# Nanobody variants against a fungal AB hydrolase-1 protein

The target was an AB hydrolase-1 domain-containing protein from Hypocreomycetidae.

Target sequence, possibly a single domain: MAGFNALLLITGAWHVHDHYYKLIHELESHGIKVICERLPTNNNAVPPNKTIQDDIDFIKGLPSKEVAAGTHFTVIAHSWGGMLASAALASFAVSPESKEGGVTDMIFVAAFVPSENDSLTGLFGGKLPPALVPQSDGTLVPTDPIQLFYHDLPEEEAQWAKSTTVAHGTDVQCAPINCQKVAWRVVPLSYTICEEDQGLLSFLQEGMIEKVEEQGVIVQKYRLPSSHSPFLSIPQKLASIVLEIANSR

Starting nanobody, numbered sequentially: EVQLVESGGGLVQPGGSLRLSCAASGRESGIAYMAWYRQAPGKGRELVAGITNDGSTIYADSVKGRFTISRDNAKNTLYLQMNSLRPEDTAVYYCVAYVNEDGSSDLSAGGVTEYWGQGTLVTVSS

Co-folded model of the target and the binder:
Amino acid sequence: MAGFNALLLITGAWHVHDHYYKLIHELESHGIKVICERLPTNNNAVPPNKTIQDDIDFIKGLPSKEVAAGTHFTVIAHSWGGMLASAALASFAVSPESKEGGVTDMIFVAAFVPSENDSLTGLFGGKLPPALVPQSDGTLVPTDPIQLFYHDLPEEEAQWAKSTTVAHGTDVQCAPINCQKVAWRVVPLSYTICEEDQGLLSFLQEGMIEKVEEQGVIVQKYRLPSSHSPFLSIPQKLASIVLEIANSR
Amino acid sequence: EVQLVESGGGLVQPGGSLRLSCAASGRESGIAYMAWYRQAPGKGRELVAGITNDGSTIYADSVKGRFTISRDNAKNTLYLQMNSLRPEDTAVYYCVAYVNEDGSSDLSAGGVTEYWGQGTLVTVSS
């Protein structure tokens, strides 16, 4: 079909494919192929046994077959996934008019926006937020996942989302990406600000966007009245933003 | 618990200036961030400007270059100097303080308690 759109959905830390089932279903109902695979660092290993580089290499590998076949991708990156998209995807940048495959757009959703040598902790003064507690087994545990990530869901669904989270490593979130060029310098970036986010405050989302714009990069901004997890709480509105961006490019 | 009292709103002509103040009381240490939000009639709340405990600032595009946020840590008071006011700046302006759950003033991505003032009305009209 001419105009076939493929999406690569990069999850946040602690989150797996099943967390995004509503968004994936909504996008697929519009004829969009969605690739959403479990990140190596979300493998639930205790102690953690994968690194940020394992995730970066994994993300580079996912689109390679389709890119070789000429597929154009839109990338959705949620939360932690912004670190990975930024680190991995600059070499995949293509214009929408190109016959070559690649990445034409990135859509960050409540996501971190690093420069080339940033770690997640380095974006916030070098310390982990008090709400994230390192454990002796190497895992990093949110103190209240429902308040941080799922406060706008019905209680039963919030409990399901919490129970579905997996282990994730402290060292992974503290490690710098150390890439040659972050993807948002060469791939158009849209950012969906989650206005009621308690895991990544909305004005910090705004602040990361401002730092990018100060470098001369235009960021298309969207706003949702949601927690950290609009893919569960208002998936149709999030899907509408994704479709709007896909249709405008 | 933090209480926030805004002042300085009012009616001003286009091109004029106002200075908003927000006095924080009840907990003078442990505030990591403070911000100004505004809400125009029929619209959602939007960030105007934010400032961290170490003085870093964030501005909405619509006010950049016209508004200046500042904070007097000794008085625990937040300010917004608004210059070159336009009719579209008409809104209720809210002061917000973000307090870490552990009582520290460390920078934090989340896990904070938000305290909001009652708001002060700014009307820009000739």

All structures and binding outcomes here were predicted by computer, not measured.

## 1. T52→Y

The nanobody's T52, in CDR2, had no consistent contact with the target. Tyrosine there was predicted to impair binding. The variant could not be placed reliably on the target, so the cause remained unclear.

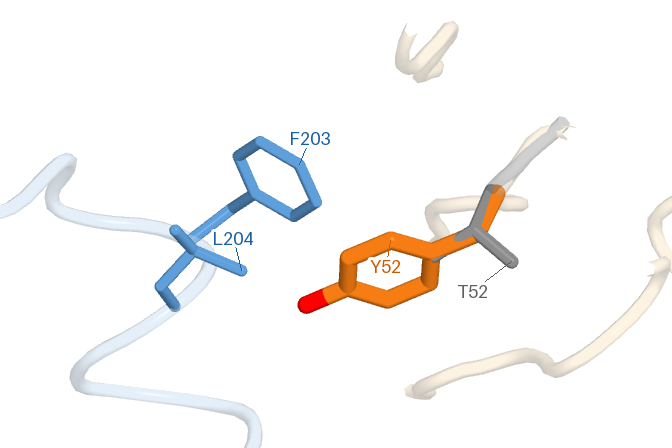
T52→Y overlaid on the earlier pose, with the old side chain gray, the new one orange, and target F203 and L204 blue. Each close-up shows one of several predicted models, with close polar atoms joined by dashes; the text counts only contacts that most of the models share.

## 2. S108→L

Leucine replaced CDR3's S108, which grazed target P129, P130, L201 and L204. The variant came out behind the start in the prediction. No dependable binding mode emerged; the larger side chain may have lacked room.

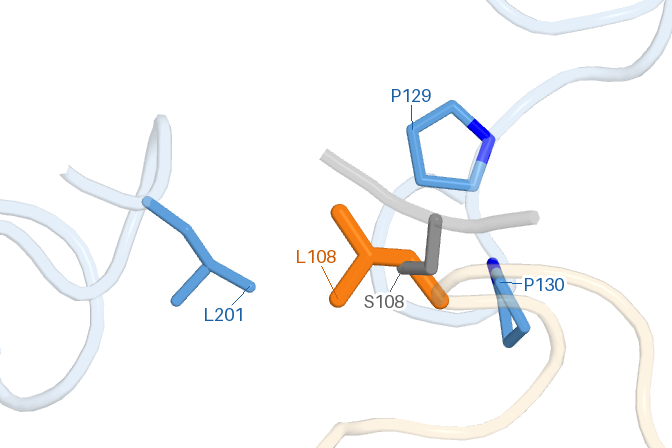
S108→L overlaid on the earlier pose, beside target P129, P130 and L201.

## 3. G110→V

G110 in CDR3, lightly touching target A131, Q198, G199 and L201, became valine. This was predicted to diminish binding. The modelled complex was uncertain, leaving crowding by the branched side chain only a possibility.

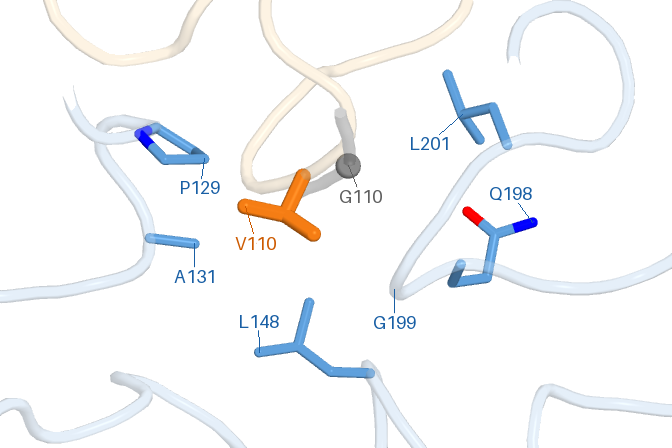
G110→V with target P129, A131, Q198, G199 and L201.

## 4. Y33→M and Y98→V

Both nanobody tyrosines rested against target L201 and F203, and Y33, in CDR1, also reached L204. Changing Y33 to methionine and CDR3's Y98 to valine was predicted to be damaging. Lost aromatic packing was a plausible cause, but the geometry was unreliable and neither mutation could be blamed individually.

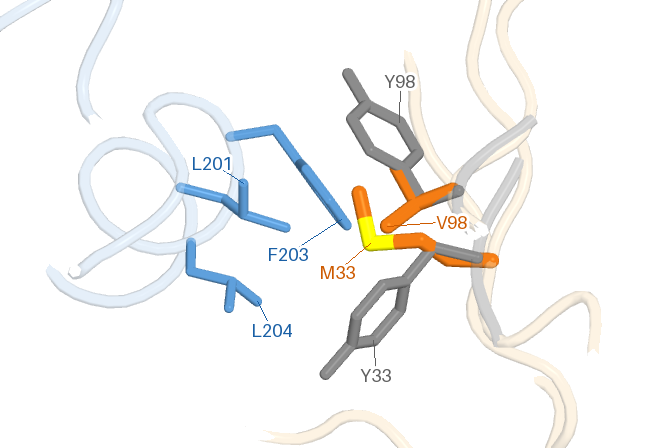
Y33→M and Y98→V overlaid on the earlier pose, beside target L201, F203 and L204.

## 5. G111→D

Aspartate replaced CDR3's G111, whose backbone hydrogen-bonded to that of target Q198. The variant was expected to be a weaker binder, and the start remained the running best. No trustworthy placement was found, though the loop may have depended on glycine's flexibility or small size.

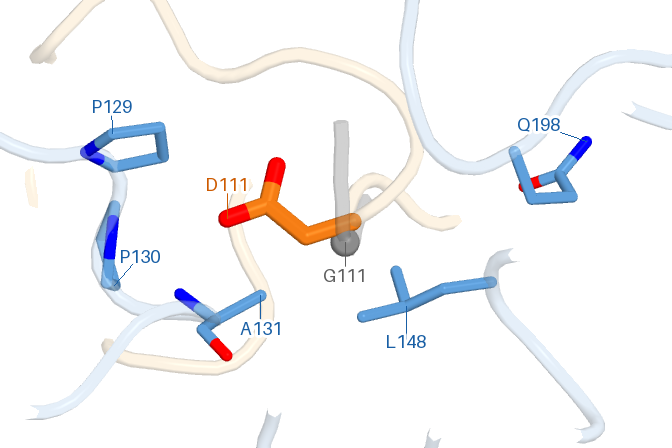
G111→D overlaid on the earlier pose, near target A131, L148 and Q198.

## 6. I58→L and A109→F

I58 in CDR2 lay against target F203, E206 and G207. A109 in CDR3 touched target F124 and shared a backbone hydrogen bond with L201. Leucine at 58 with phenylalanine at 109 was predicted to improve binding, and both were carried forward.

L58 met target E206, G207 and E210, while F109 settled among target F112, P129, L132, G199 and L200. A backbone bond between G110 and target G199 replaced the one at 109, and the nanobody's Y33 and L47 lost some packing. Burying a ring in this largely nonpolar pocket probably helped, although neither mutation was tested alone.

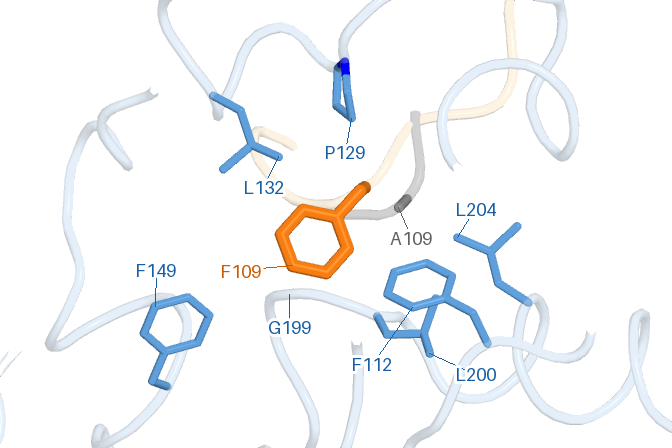
A109→F among target F112, P129, L132, F149, G199 and L200.

## 7. Y33→A

The nanobody's Y33, by now resting only on target F203, was shortened to alanine. This was predicted to boost binding greatly, and the variant became the running best.

A33 still touched target F203, now joined by the nanobody's A35 and T52. Framework L47 reached target E206, although D106 lost its salt bridge to target K127. Removing the bulky tyrosine apparently let the target's ring nestle against several binder residues.

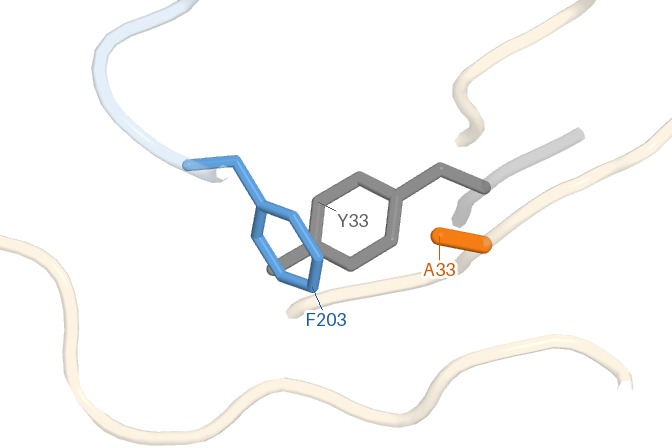
Y33→A beside target F203.

## 8. I51→L and E114→P

CDR2's I51 only brushed target F203, as CDR3's E114 did target L201. With leucine and proline in their respective places, the variant came out behind in the prediction. L51 remained peripheral, P114 skimmed target Q198, and L47 gained contact with target F203. These contacts did not explain the decline.

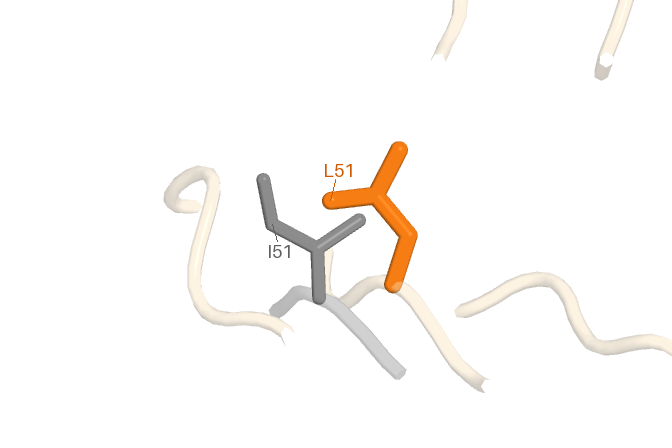
I51→L, with no target residue near enough to draw.

## 9. S108→L

Leucine was introduced again at CDR3's S108, which now lightly touched target F124, P129, P130, G199 and L204. It was predicted to impair binding severely.

L108 pressed against target K127, P129 and P130, and the nanobody's D106 recovered its salt bridge. However, F109 lost contacts it had acquired with target L148 and F149, suggesting that extra bulk unseated the neighbouring ring.

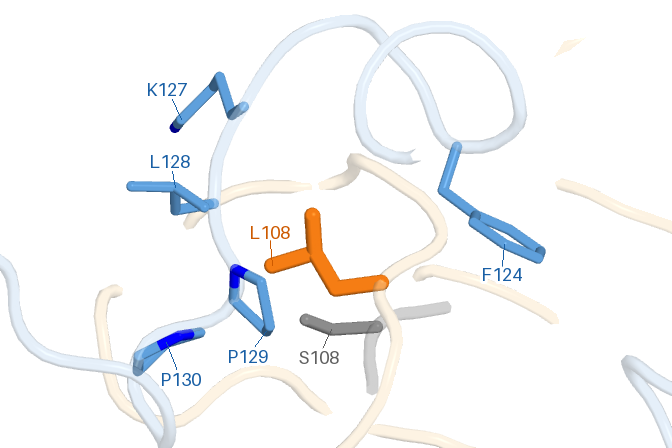
S108→L with target F124, K127, P129 and P130.

## 10. G110→A

The nanobody's G110, hydrogen-bonded through its backbone to target G199, became alanine. The mutation was predicted to be tolerated without gain and was not kept. A110 contacted target P129 and G199, and the nanobody's L107 and S108 added packing, but F109 lost target L148, F149 and G199. Gains and losses perhaps cancelled, with room for a methyl group where valine had seemed too large.

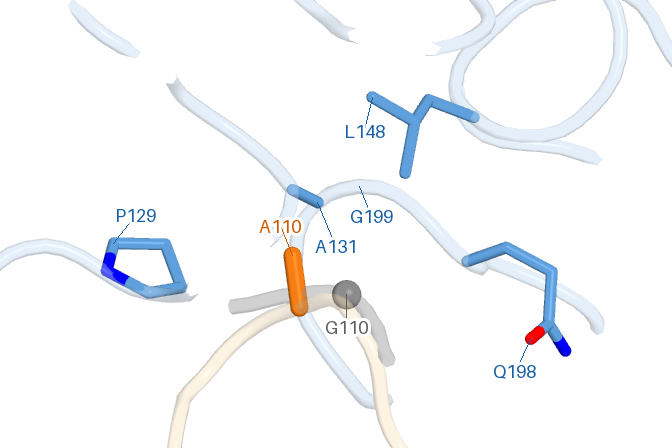
G110→A with target P129, A131, L148, Q198 and G199.

## 11. V112→Y

Tyrosine replaced CDR3's V112, which sat against target L201. A much weaker binder was expected. Y112 kept that contact, but the nanobody's A35 and Y98 both lost target F203. The larger ring probably disturbed the fit nearby.

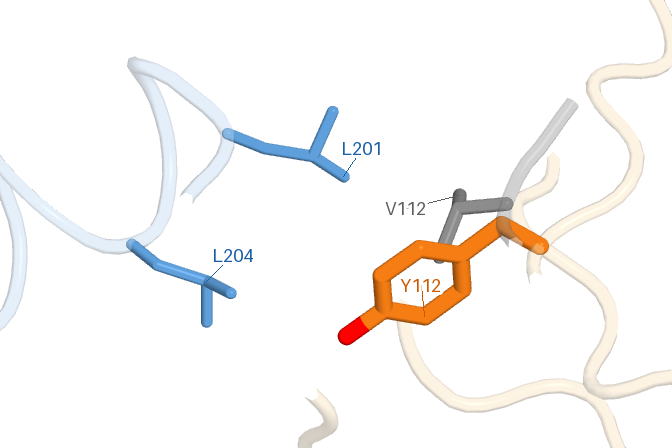
V112→Y beside target L201 and L204.

## 12. D106→V

CDR3's D106, which had no stable partner in the running best, became valine. The mutation was predicted to be advantageous and was carried forward. V106 lay against target F124 and G125, a surface likely better suited to a hydrocarbon than a carboxylate. This apparently outweighed the approach of framework K64 to the similarly charged target K221.

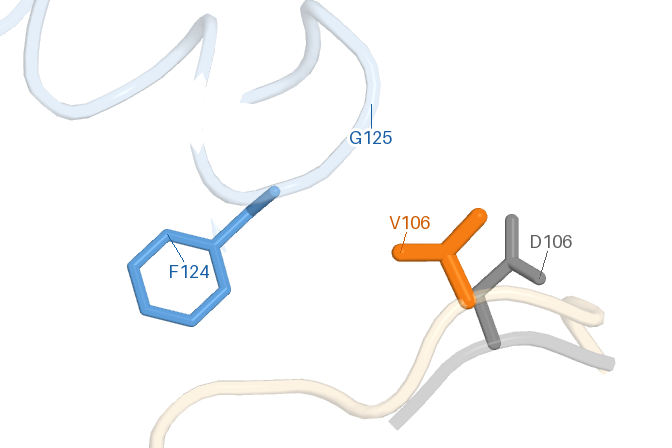
D106→V beside target F124 and G125.

## 13. S105→D and V106→S

In CDR3, S105 made no lasting contact, while V106 covered target F124 and G125. Replacing them with aspartate and serine was predicted to diminish binding. Neither new residue engaged the target. Lost nonpolar packing at 106 was a likely reason, though the added charge could have contributed.

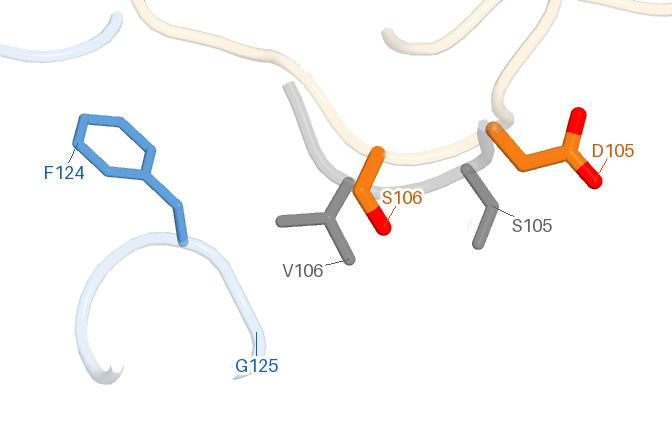
V106→S and S105→D with target F124 and G125.

## 14. G111→R

Arginine replaced the nanobody's G111, now only grazing target A131. The prediction put this variant behind the running best. R111 made just glancing contacts with target Q147, L148 and Q198. Since both charges fared poorly here, glycine's size or backbone freedom probably mattered more than electrostatics.

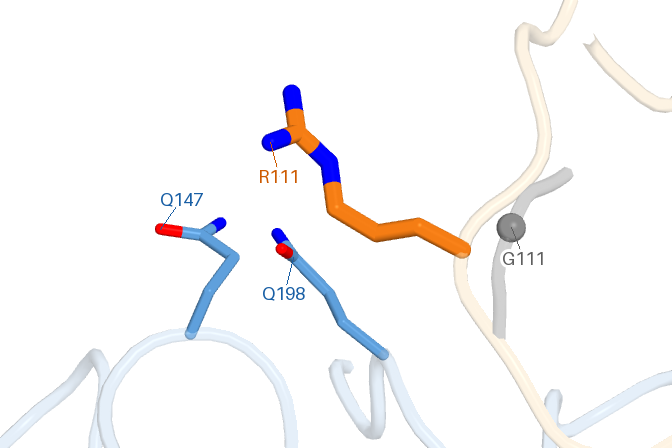
G111→R near target Q147 and Q198.

## 15. M34→F and Y98→W

CDR1's M34 scarcely reached target F203, whereas CDR3's Y98 leaned on target L201 and F203. Phenylalanine at 34 with tryptophan at 98 left predicted binding essentially unchanged, and neither was kept. Both reproduced their predecessors' contacts, suggesting that another aromatic ring could serve at 98.

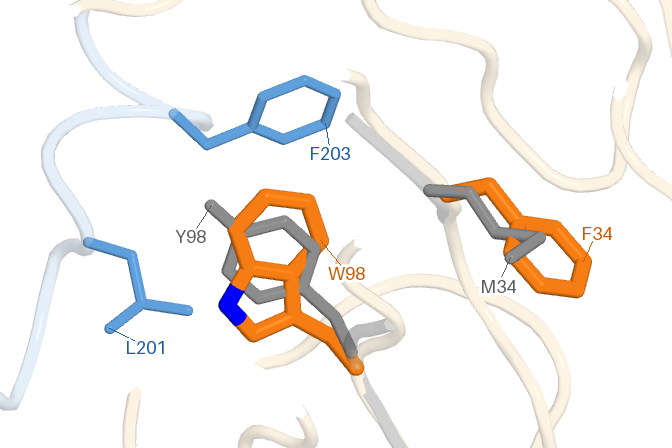
Y98→W and M34→F with target L201 and F203.

## 16. I51→P

The nanobody's I51, at the fringe of target F203, became proline. This was predicted to be highly damaging. The nanobody shifted on the target: P51 and L47 gained packing against target F203, while A35 and L58 lost it. Proline restricts the backbone and lacks an amide hydrogen, so it may have distorted CDR2.

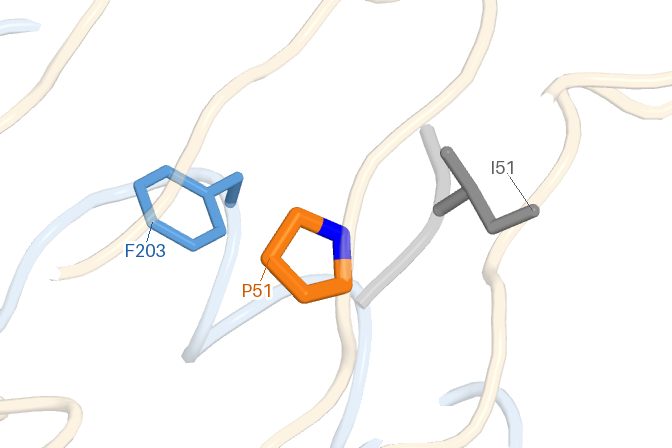
I51→P beside target F203.

## 17. L107→W

Tryptophan replaced CDR3's L107, which nestled against target L201, F203 and L204. The variant came out far behind in the prediction. W107 exchanged target L201 for F124, which the nanobody's V106 and F109 no longer contacted. The indole seemingly displaced its own neighbours.

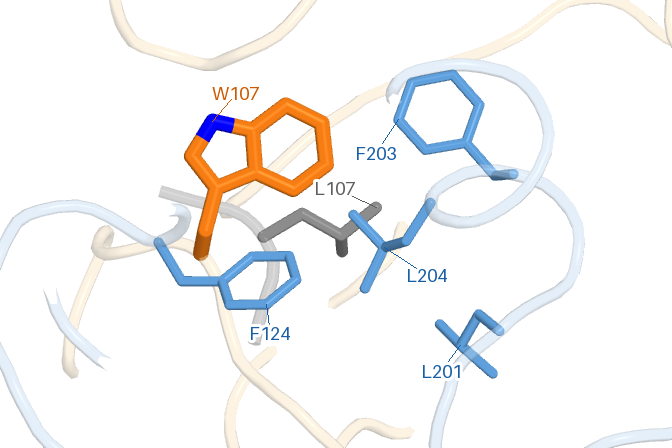
L107→W among target F124, L201, F203 and L204.

## What the target wants from a binder

The best design carried Y33→A, I58→L, D106→V and A109→F. With a confidently modelled interface, it was expected to be a far stronger binder than the start.

Final sequence: EVQLVESGGGLVQPGGSLRLSCAASGRESGIAAMAWYRQAPGKGRELVAGITNDGSTLYADSVKGRFTISRDNAKNTLYLQMNSLRPEDTAVYYCVAYVNEDGSSVLSFGGVTEYWGQGTLVTVSS

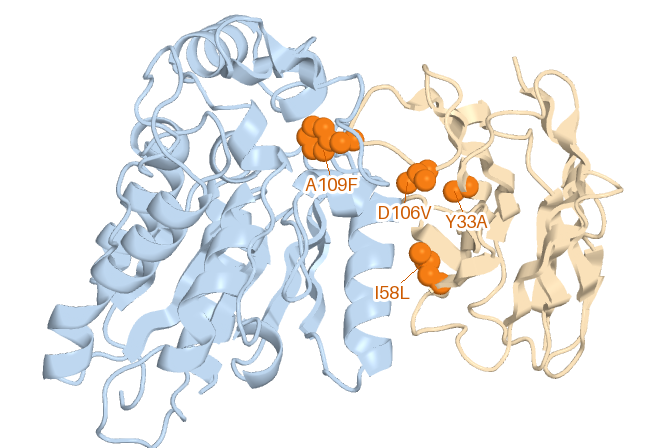
The final complex, with the target pale blue, the binder pale orange, and side chains differing from the start as orange spheres.

The predictions favored closely fitted nonpolar packing in two areas. Around target L201, F203 and L204, they preferred a binder with a small alanine at 33, an aromatic ring at 98, and moderately sized aliphatic residues at 107 and 112. In and beside the pocket lined by target F112, F124, L132, L148 and F149, they favored valine at binder position 106 and phenylalanine at 109, the latter tested only together with L58. Framework D61 kept a salt bridge to target K221, and K64 paired with target E210 and E213, though neither position was varied.

The predictions also favored keeping the binder's S108, G110 and G111 small, with alanine tolerated at 110. They disfavored proline at 51 and large rings at 52, 107 and 112. Added bulk appeared useful where it filled a pocket, and costly where it pushed neighbouring residues off the target.